Fitting an antibody to a bacterial nucleotidyltransferase

The site on this bacterial nucleotidyltransferase posed a mixed chemical problem. Its helices and an adjoining loop carried charged side chains beside aromatic rings and exposed backbone. A binder had to cover the greasy parts while replacing the water it stripped from the polar ones.

Target sequence: MKTDKSINQFGLRESDLAYIVKTLSRFDTIDKAIIFGSRAKGTYRNGSDVDIAIKGTIDLKTIAKLSYLLNQESFMPYKFDIVNYSKTQHGDLKEHIDRVGILIYDKNILQSA

Starting antibody Fv: VH: QVQLQESGPGLVKPSETLSLTCTVSGFSVSKYESHWVRQAPGKGLEWLGVIFPGGVTDYNTPFTSRLTISVDTSKNQFSLKLSSVTAADTAVYYCARLGGKHDVHWGQGTLVTVSS VL: EIVLTQSPDFQSVTPKEKVTITCRASQSVEIHLHWYQQKPDQSPKLLIKHASTLESGIPSRFSGSGSGTDFTLTINSLEAEDAATYYCQQGFYEPYTFGQGTKLEIK

Predicted complex (target, then binder):
């Protein structure tokens, strides 16, 4: 059986989505994560960024480390764009995330003691 | 072709500041993380720190009070300053692009000797 | 800090034989373990990334295996040019760390 997984609604392998979620769970200060943009709308193309909004007590070092883990250290072929939902100053972006974003990680639901 | 090249004084007096520059070609320091690693004579590799795109830094714990890593995007360079050096800071210093996803690249290394 | 402990520290090896070097992490780094070769007076050279993926241009006699805390670098049919020091490295948890090194010499 191949280790590759079927493509999900975001145009990602299911195993890659699981890896993204596991990576997010390494940060105690991340409460939720949401895919938005073209991959949430189903309008993505080959090479589209994976746009992820994160919620929680998020500082610049957390953004830098998460981006490094997903973009530079991981084995995944995607380019990730990570935004801090609470610090975004663009009302249109917040409304877009709220309207079309799809929750992929919730610390209180997905993590077990 | 990706190239990194260290430059700076090879001899530094105790208590002074060690200062090195890495000149980068083949990739942009504004898009990739840039690392410093050193190797004392006859010893293993020791990671010193990283500067991320956007200027955020993270330093190995023993160096947090003495180490500054900075970037000059207009020259495609990044730099290391290590203050209050002692003989224990004598090492070959490497600049590098690390990470498992893409090709890893190291500079040639430059020996810095801390001596009176 | 993740401590990476290699074994052995040193090995003298006959050409054409199989060499096995191990790396143990003090806590899981999943597959985020990389292997480097360093020859005297040279910078380190990446051999294996993500535990088992051979870097482009590296001879197929090199292989890696493992996940979590236990990792192995294997050289099938050692060649004289493989005399070097080998390091494992993790970049998954900061501070990024290297193993202490394993020096291989040719008999």
């Amino acid at each position: 059986m191949k280790t590759d997984k079927s493509i999900n609604q975001f145009g990602l392998r299911e195993s890659d989505l699981a890896y993204i979620v596991k990576t997010l769970s390494r940060f105690d200060t991340i409460d939720k994560a949401i895919i938005f943009g073209s991959r949430a709308k189903g309008t993505y193309r080959n090479g589209s960024d994976v746009d992820i909004a994160i919620k929680g007590t998020i500082d610049l070092k957390t953004i830098a480390k998460l981006s490094y883990l997903l973009n530079q250290e991981s084995f995944m072929p995607y380019k990730f764009d990570i935004v801090n939902y609470s610090k975004t100053q663009h009302g249109d972006l917040k409304e877009h995330i709220d309207r079309v974003g799809i929750l992929i990680y919730d610390k209180n639901i997905l993590q077990s003691a | 072709q990706v190239q990194l090249q260290e430059s700076g004084p090879g001899l530094v007096k105790p208590s002074e500041t060690l200062s090195l520059t890495c000149t980068v070609s083949g990739f942009s320091v504004s898009k990739y993380e840039s690392h410093w690693v050193r190797q004392a004579p006859g010893k293993g590799l020791e990671w010193l720190g990283v500067i991320f795109p956007g200027g955020v830094t993270d330093y190995n714990t023993p160096f947090t009070s003495r180490l500054t890593i900075s970037v000059d995007t207009s020259k495609n360079q990044f730099s290391l300053k290590l203050s209050s050096v002692t003989a224990a800071d004598t090492a070959v210093y490497y600049c590098a692009r690390l990470g498992g996803k893409h090709d890893v690249h190291w500079g040639q290394g430059t020996l810095v000797t801390v001596s009176s | 800090e993740i401590v990476l402990t290699q074994s052995p520290d040193f090995q003298s090896v006959t050409p054409k034989e199989k060499v096995t070097i191990t790396c143990r992490a003090s806590q899981s780094v999943e597959i985020h373990l990389h292997w480097y070769q360093q020859k005297p007076d040279q910078s380190p050279k990446l051999l294996i990334k993500h535990a088992s993926t051979l870097e482009s241009g590296i001879p197929s006699r090199f292989s890696g295996s493992g996940s979590g805390t236990d990792f192995t670098l294997t050289i099938n049919s050692l060649e004289a040019e493989d005399a070097a020091t080998y390091y494992c490295q993790q970049g998954f948890y900061e501070p990024y760390t290297f193993g202490q090194g394993t020096k291989l010499e040719i008999k």

All structures and binding changes here were computed, not measured. H: and L: mark the antibody's heavy and light chains, unprefixed residues belong to the target, and numbering is sequential along each chain. Each variant was compared with its parent, the best design up to that point.

The first edit was tyrosine in place of L:Phe92, a CDR-L3 residue that lay against Arg26 and hydrogen-bonded to it through its own backbone. Once it was made, the binder was predicted to grip more tightly, and this variant became the parent. Tyrosine kept the same contacts, so they did not explain the gain.

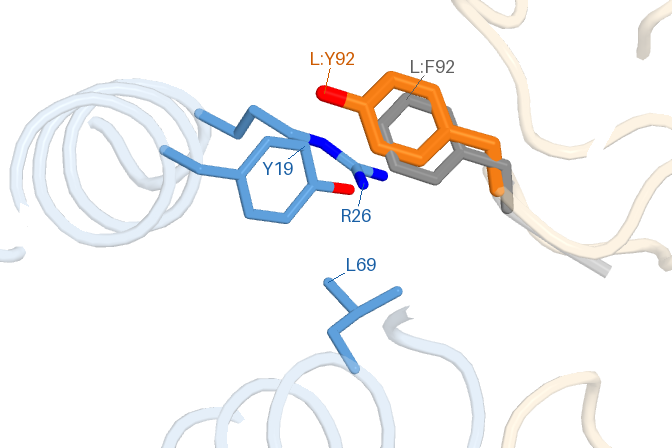
Tyrosine (orange) in place of L:Phe92 (gray), with the target's Tyr19, Arg26 and Leu69 in blue. The close-ups each come from a single predicted structure, whose polar contacts are dashed; the text follows the consensus of the predictions, so the two can differ.

Next came serine in place of L:Gly91, which only grazed Leu69 and Glu73. The edit brought a steep decline in predicted binding. No reliable pose emerged, perhaps because this spot left little room for a side chain.

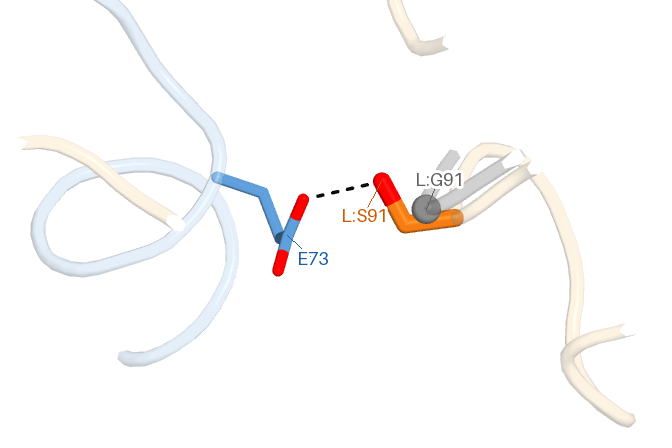
Serine in place of L:Gly91, with Glu73.

In CDR-H2, tryptophan went in place of H:Phe52, which rested on Ala64, Lys65 and Tyr68. When it did, computed affinity fell sharply. The antibody could not be placed with confidence, suggesting that the double ring was too bulky against this helix.

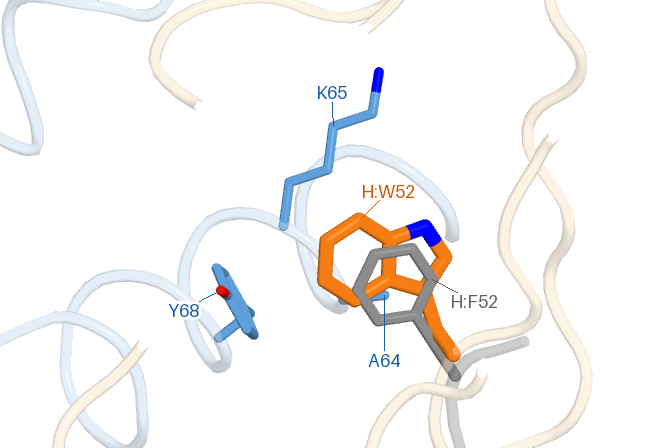
Tryptophan in place of H:Phe52, with Ala64, Lys65 and Tyr68.

One variant combined arginine in place of H:Lys101 with serine in place of the lightly touching L:Gly91. The lysine, in CDR-H3, had hydrogen-bonded to the backbone of Leu70, Met76 and Tyr78. With both edits, the modelled complex seemed more loosely bound. The pose shifted: arginine lay along Glu73, Ser74 and Phe75, the serine's backbone bonded to Arg26, and H:Asp58 lost its salt bridge to Lys65. Arginine's broad tip may not have fitted where lysine's did, but it was never tested alone.

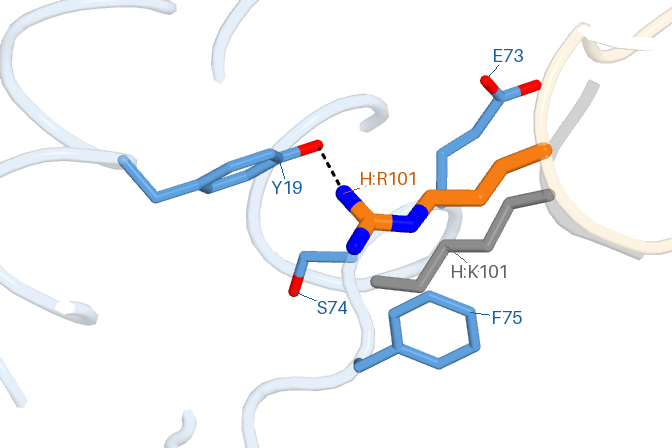
Arginine in place of H:Lys101, with Tyr19, Glu73, Ser74 and Phe75, the parent overlaid on the new pose.

In CDR-H1, isoleucine was tried in place of H:Glu33, which leaned on Tyr68. The prediction classed this variant as affinity-neutral, and the parent stayed. Isoleucine still met Tyr68, its backbone and that of H:Leu98 bonded to Gln72, and H:His35 bonded to Tyr68. Losing the contact between H:His102 and Gln72, or a less suitable side chain, may have offset those gains.

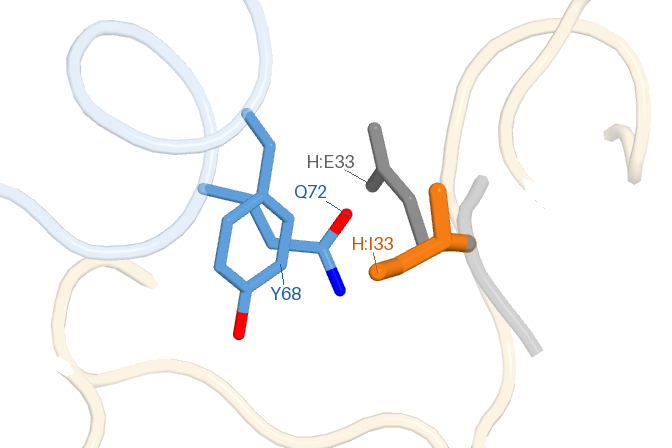
Isoleucine in place of H:Glu33, with Tyr68 and Gln72.

Alanine then went in place of L:His32, a CDR-L1 residue that pressed against Tyr19 and Glu73 and hydrogen-bonded to both. Once this edit was made, the binder was expected to grip far more loosely. There was no dependable pose, possibly because so short a side chain left a gap beside Glu73.

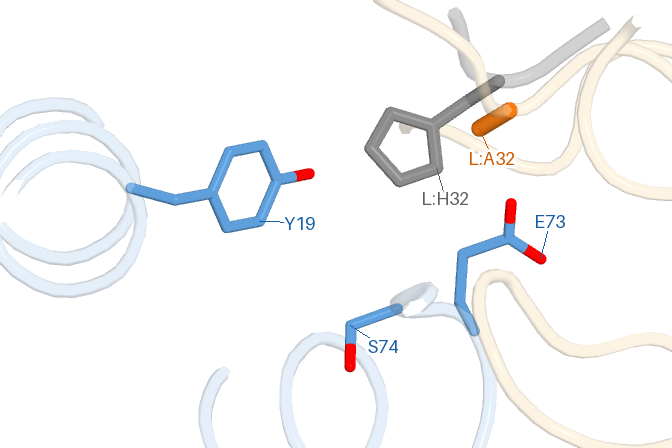
Alanine in place of L:His32, overlaid on the parent's pose, with Tyr19, Glu73 and Ser74.

Another variant had serine in place of H:Glu33, against Tyr68, and phenylalanine back in place of L:Tyr92, against Arg26. The pair brought a large improvement in predicted binding and was carried forward. Serine kept the Tyr68 contact, its backbone and that of H:Leu98 bonded to Gln72, and H:His35 both bonded to Tyr68 and settled against it. Phenylalanine stayed on Arg26 without the backbone bond. A small, uncharged residue plausibly suited the space by Tyr68, though neither edit was isolated on this parent. Isoleucine had produced the same new hydrogen bonds without benefit, so those alone were no explanation.

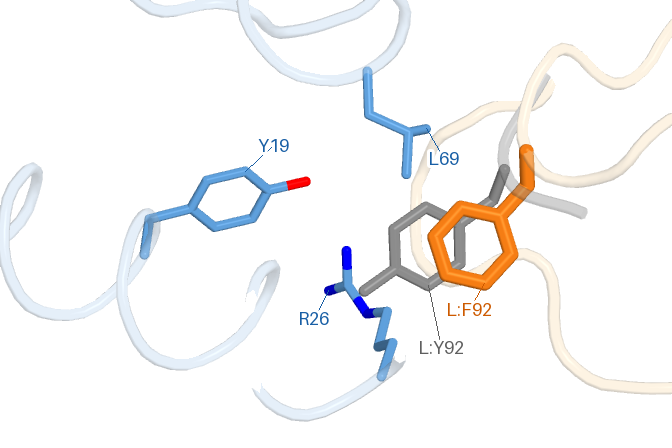
Phenylalanine in place of L:Tyr92, with Tyr19, Arg26 and Leu69.

The next edit was isoleucine in place of H:Leu98, whose backbone now bonded to Gln72. When it went in, computed affinity dropped steeply, and no trustworthy pose remained. Isoleucine branches closer to the backbone than leucine, which may have distorted CDR-H3.

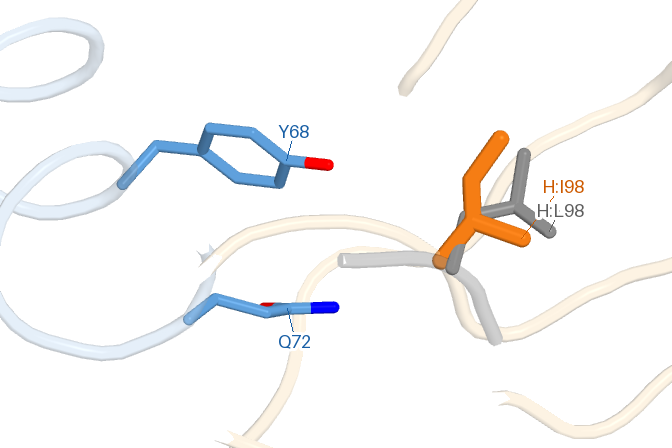
Isoleucine in place of H:Leu98, overlaid on the parent's pose, with Tyr68 and Gln72.

In CDR-L1, aspartate went in place of L:Glu30, which formed salt bridges with Lys22 and Arg26. With this edit, the modelled complex seemed much more loosely bound. Aspartate merely brushed Tyr19. It carried the same charge but, being a carbon shorter, probably could not reach those partners.

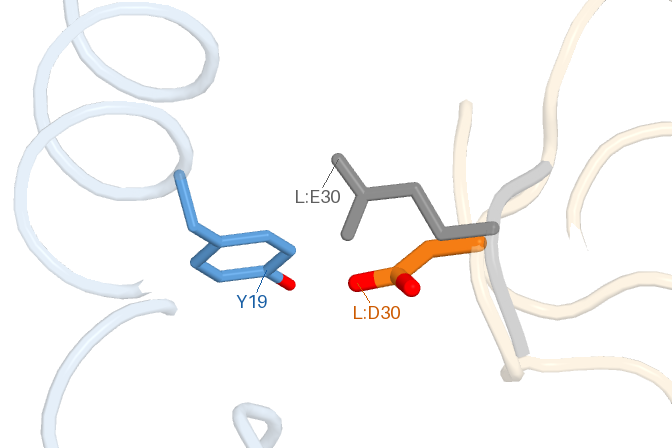
Aspartate in place of L:Glu30, with Tyr19, the parent overlaid on the new pose.

Two CDR-H3 edits came together: histidine in place of H:Gly99, which skimmed Tyr68, Gln72 and Glu73, and methionine in place of H:Lys101, which bonded to the target's backbone. The prediction classed the variant as strongly affinity-reducing, and its pose was uncertain. Histidine may have crowded the loop, and methionine's side chain cannot donate hydrogen bonds, but their effects could not be separated.

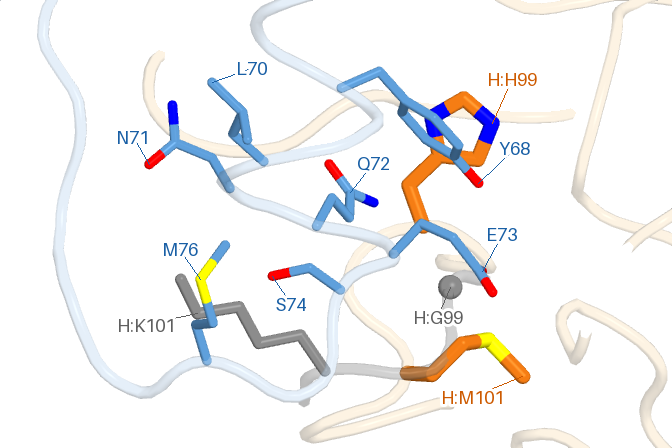
Methionine in place of H:Lys101 and histidine in place of H:Gly99, overlaid on the parent's pose, with target residues including Tyr68, Leu70, Gln72 and Met76.

Arginine in place of H:Lys31, which scarcely reached Lys79, was paired with tyrosine in place of H:Phe52, which sat on Ala64 and Tyr68. Once both edits were made, the binder was predicted to grip about as tightly as the parent, and neither was kept. Arginine found no lasting partner, while tyrosine covered Ala64, Lys65 and Tyr68. The helix apparently tolerated a single ring better than tryptophan's two.

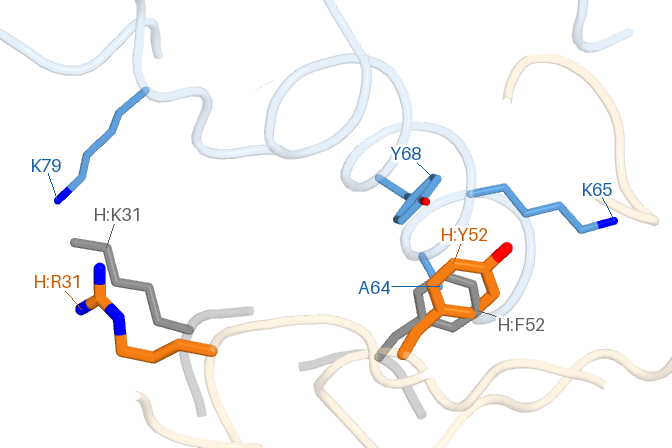
Tyrosine in place of H:Phe52 and arginine in place of H:Lys31, with Ala64, Lys65, Tyr68 and Lys79.

Glutamate was tried in place of H:Thr57, a CDR-H2 residue in faint contact with Lys61. It brought a large decline in predicted binding, with no convincing pose. So marginal a contact did not explain the loss, although the edit did put another negative charge beside H:Asp58.

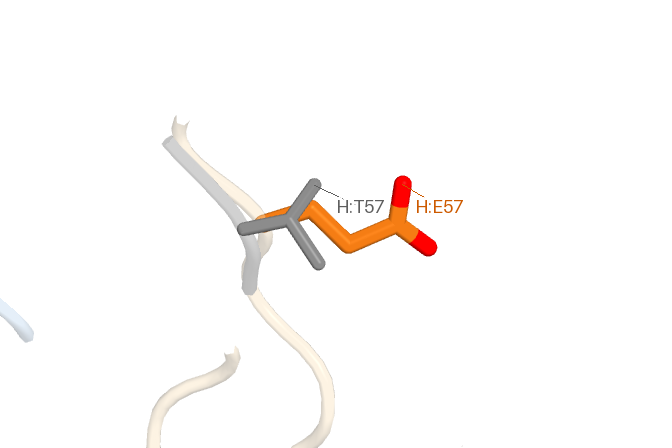
Glutamate in place of H:Thr57, overlaid on the parent's pose, with no target residue near enough to draw.

Arginine went in place of L:His34, which hydrogen-bonded to Glu73. When it did, computed affinity fell. Arginine formed a salt bridge with Glu73, but hydrogen bonds from H:His35 to Tyr68, H:Leu98 to Gln72 and H:Lys101 to Leu70 disappeared. Accommodating the longer side chain probably disturbed the heavy chain's fit.

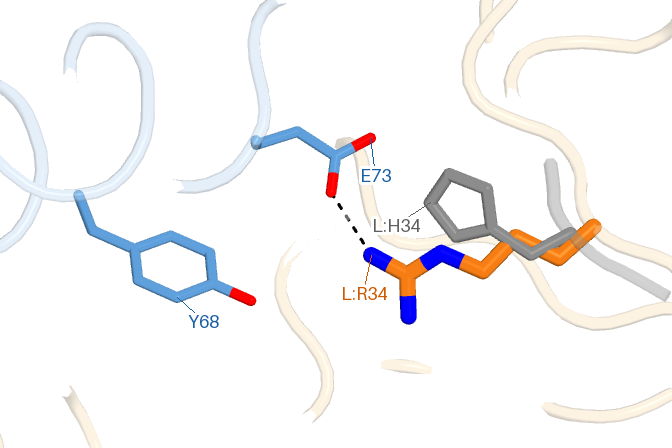
Arginine in place of L:His34, with Tyr68 and Glu73.

Then came tryptophan in place of L:Phe92, which rested on Arg26. With this edit, the modelled complex seemed more tightly bound, and the variant became the parent. Tryptophan spread across Thr23, Arg26 and Leu69 and restored the backbone bond to Arg26, while L:Glu94 gained a salt bridge to that arginine. The broader ring likely covered helical surface that phenylalanine had left open.

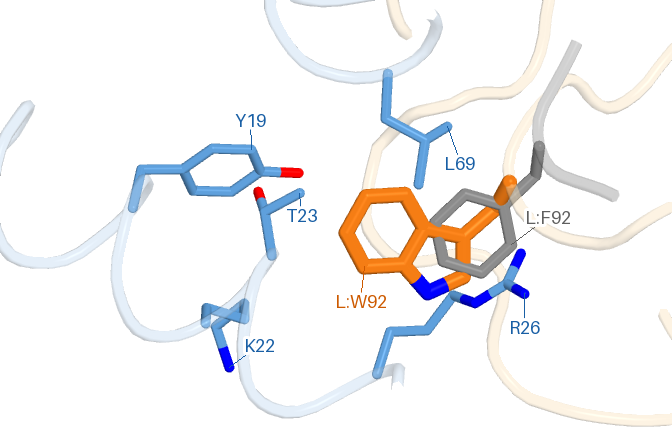
Tryptophan in place of L:Phe92, with Tyr19, Lys22, Thr23, Arg26 and Leu69.

Leucine was tried in place of L:His32, still touching and bonded to Tyr19 and Glu73. The prediction classed this variant as affinity-neutral, and it was not kept. Leucine lost the hydrogen bonds but stayed against Glu73, while H:Lys101 regained its bond to Leu70 and L:Trp92 left Leu69. Given the alanine result, filling this space seemed to matter more than hydrogen bonding.

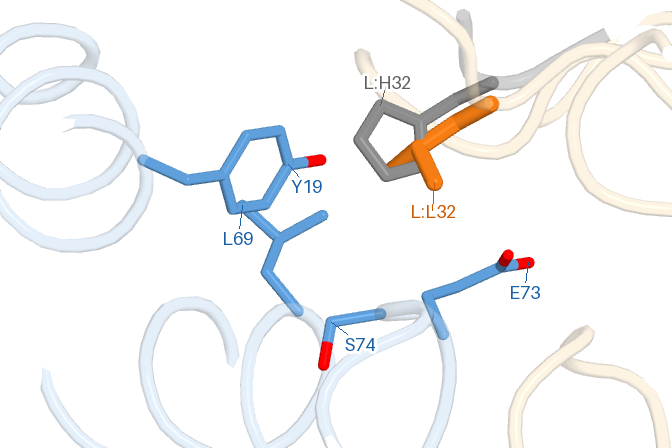
Leucine in place of L:His32, with Tyr19, Leu69, Glu73 and Ser74.

The best design overall differed from the start by serine in place of H:Glu33 and tryptophan in place of L:Phe92. It was predicted to bind far better than the start, with a confidently modelled interface.

Its sequence: VH: QVQLQESGPGLVKPSETLSLTCTVSGFSVSKYSSHWVRQAPGKGLEWLGVIFPGGVTDYNTPFTSRLTISVDTSKNQFSLKLSSVTAADTAVYYCARLGGKHDVHWGQGTLVTVSS VL: EIVLTQSPDFQSVTPKEKVTITCRASQSVEIHLHWYQQKPDQSPKLLIKHASTLESGIPSRFSGSGSGTDFTLTINSLEAEDAATYYCQQGWYEPYTFGQGTKLEIK

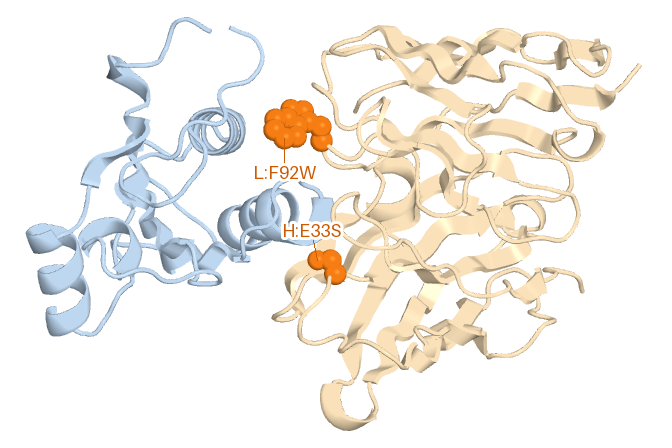
The final complex, with the target pale blue, the binder pale orange and the side chains that differ from the start as orange spheres.

On the heavy chain, the predictions favored a close fit around Tyr68 and Gln72: a small serine at H:33, histidine at H:35, a single aromatic ring at H:52 and an unchanged CDR-H3, where H:Leu98 and H:Gly100 bonded through their backbones and H:Lys101 reached the target's backbone. On the light chain, they favored a broad aromatic at L:92 over Arg26, a space-filling histidine or leucine at L:32, and histidine at L:34 beside Glu73. Acidic residues at L:30, L:94 and H:58 met the target's lysines and Arg26, with glutamate's reach preferred at L:30.

The predictions argued against adding a side chain at L:91, trimming L:32 to alanine, or placing tryptophan at H:52, glutamate at H:57 or arginine at L:34. Even edits that looked conservative, such as isoleucine at H:98 and aspartate at L:30, carried large predicted costs.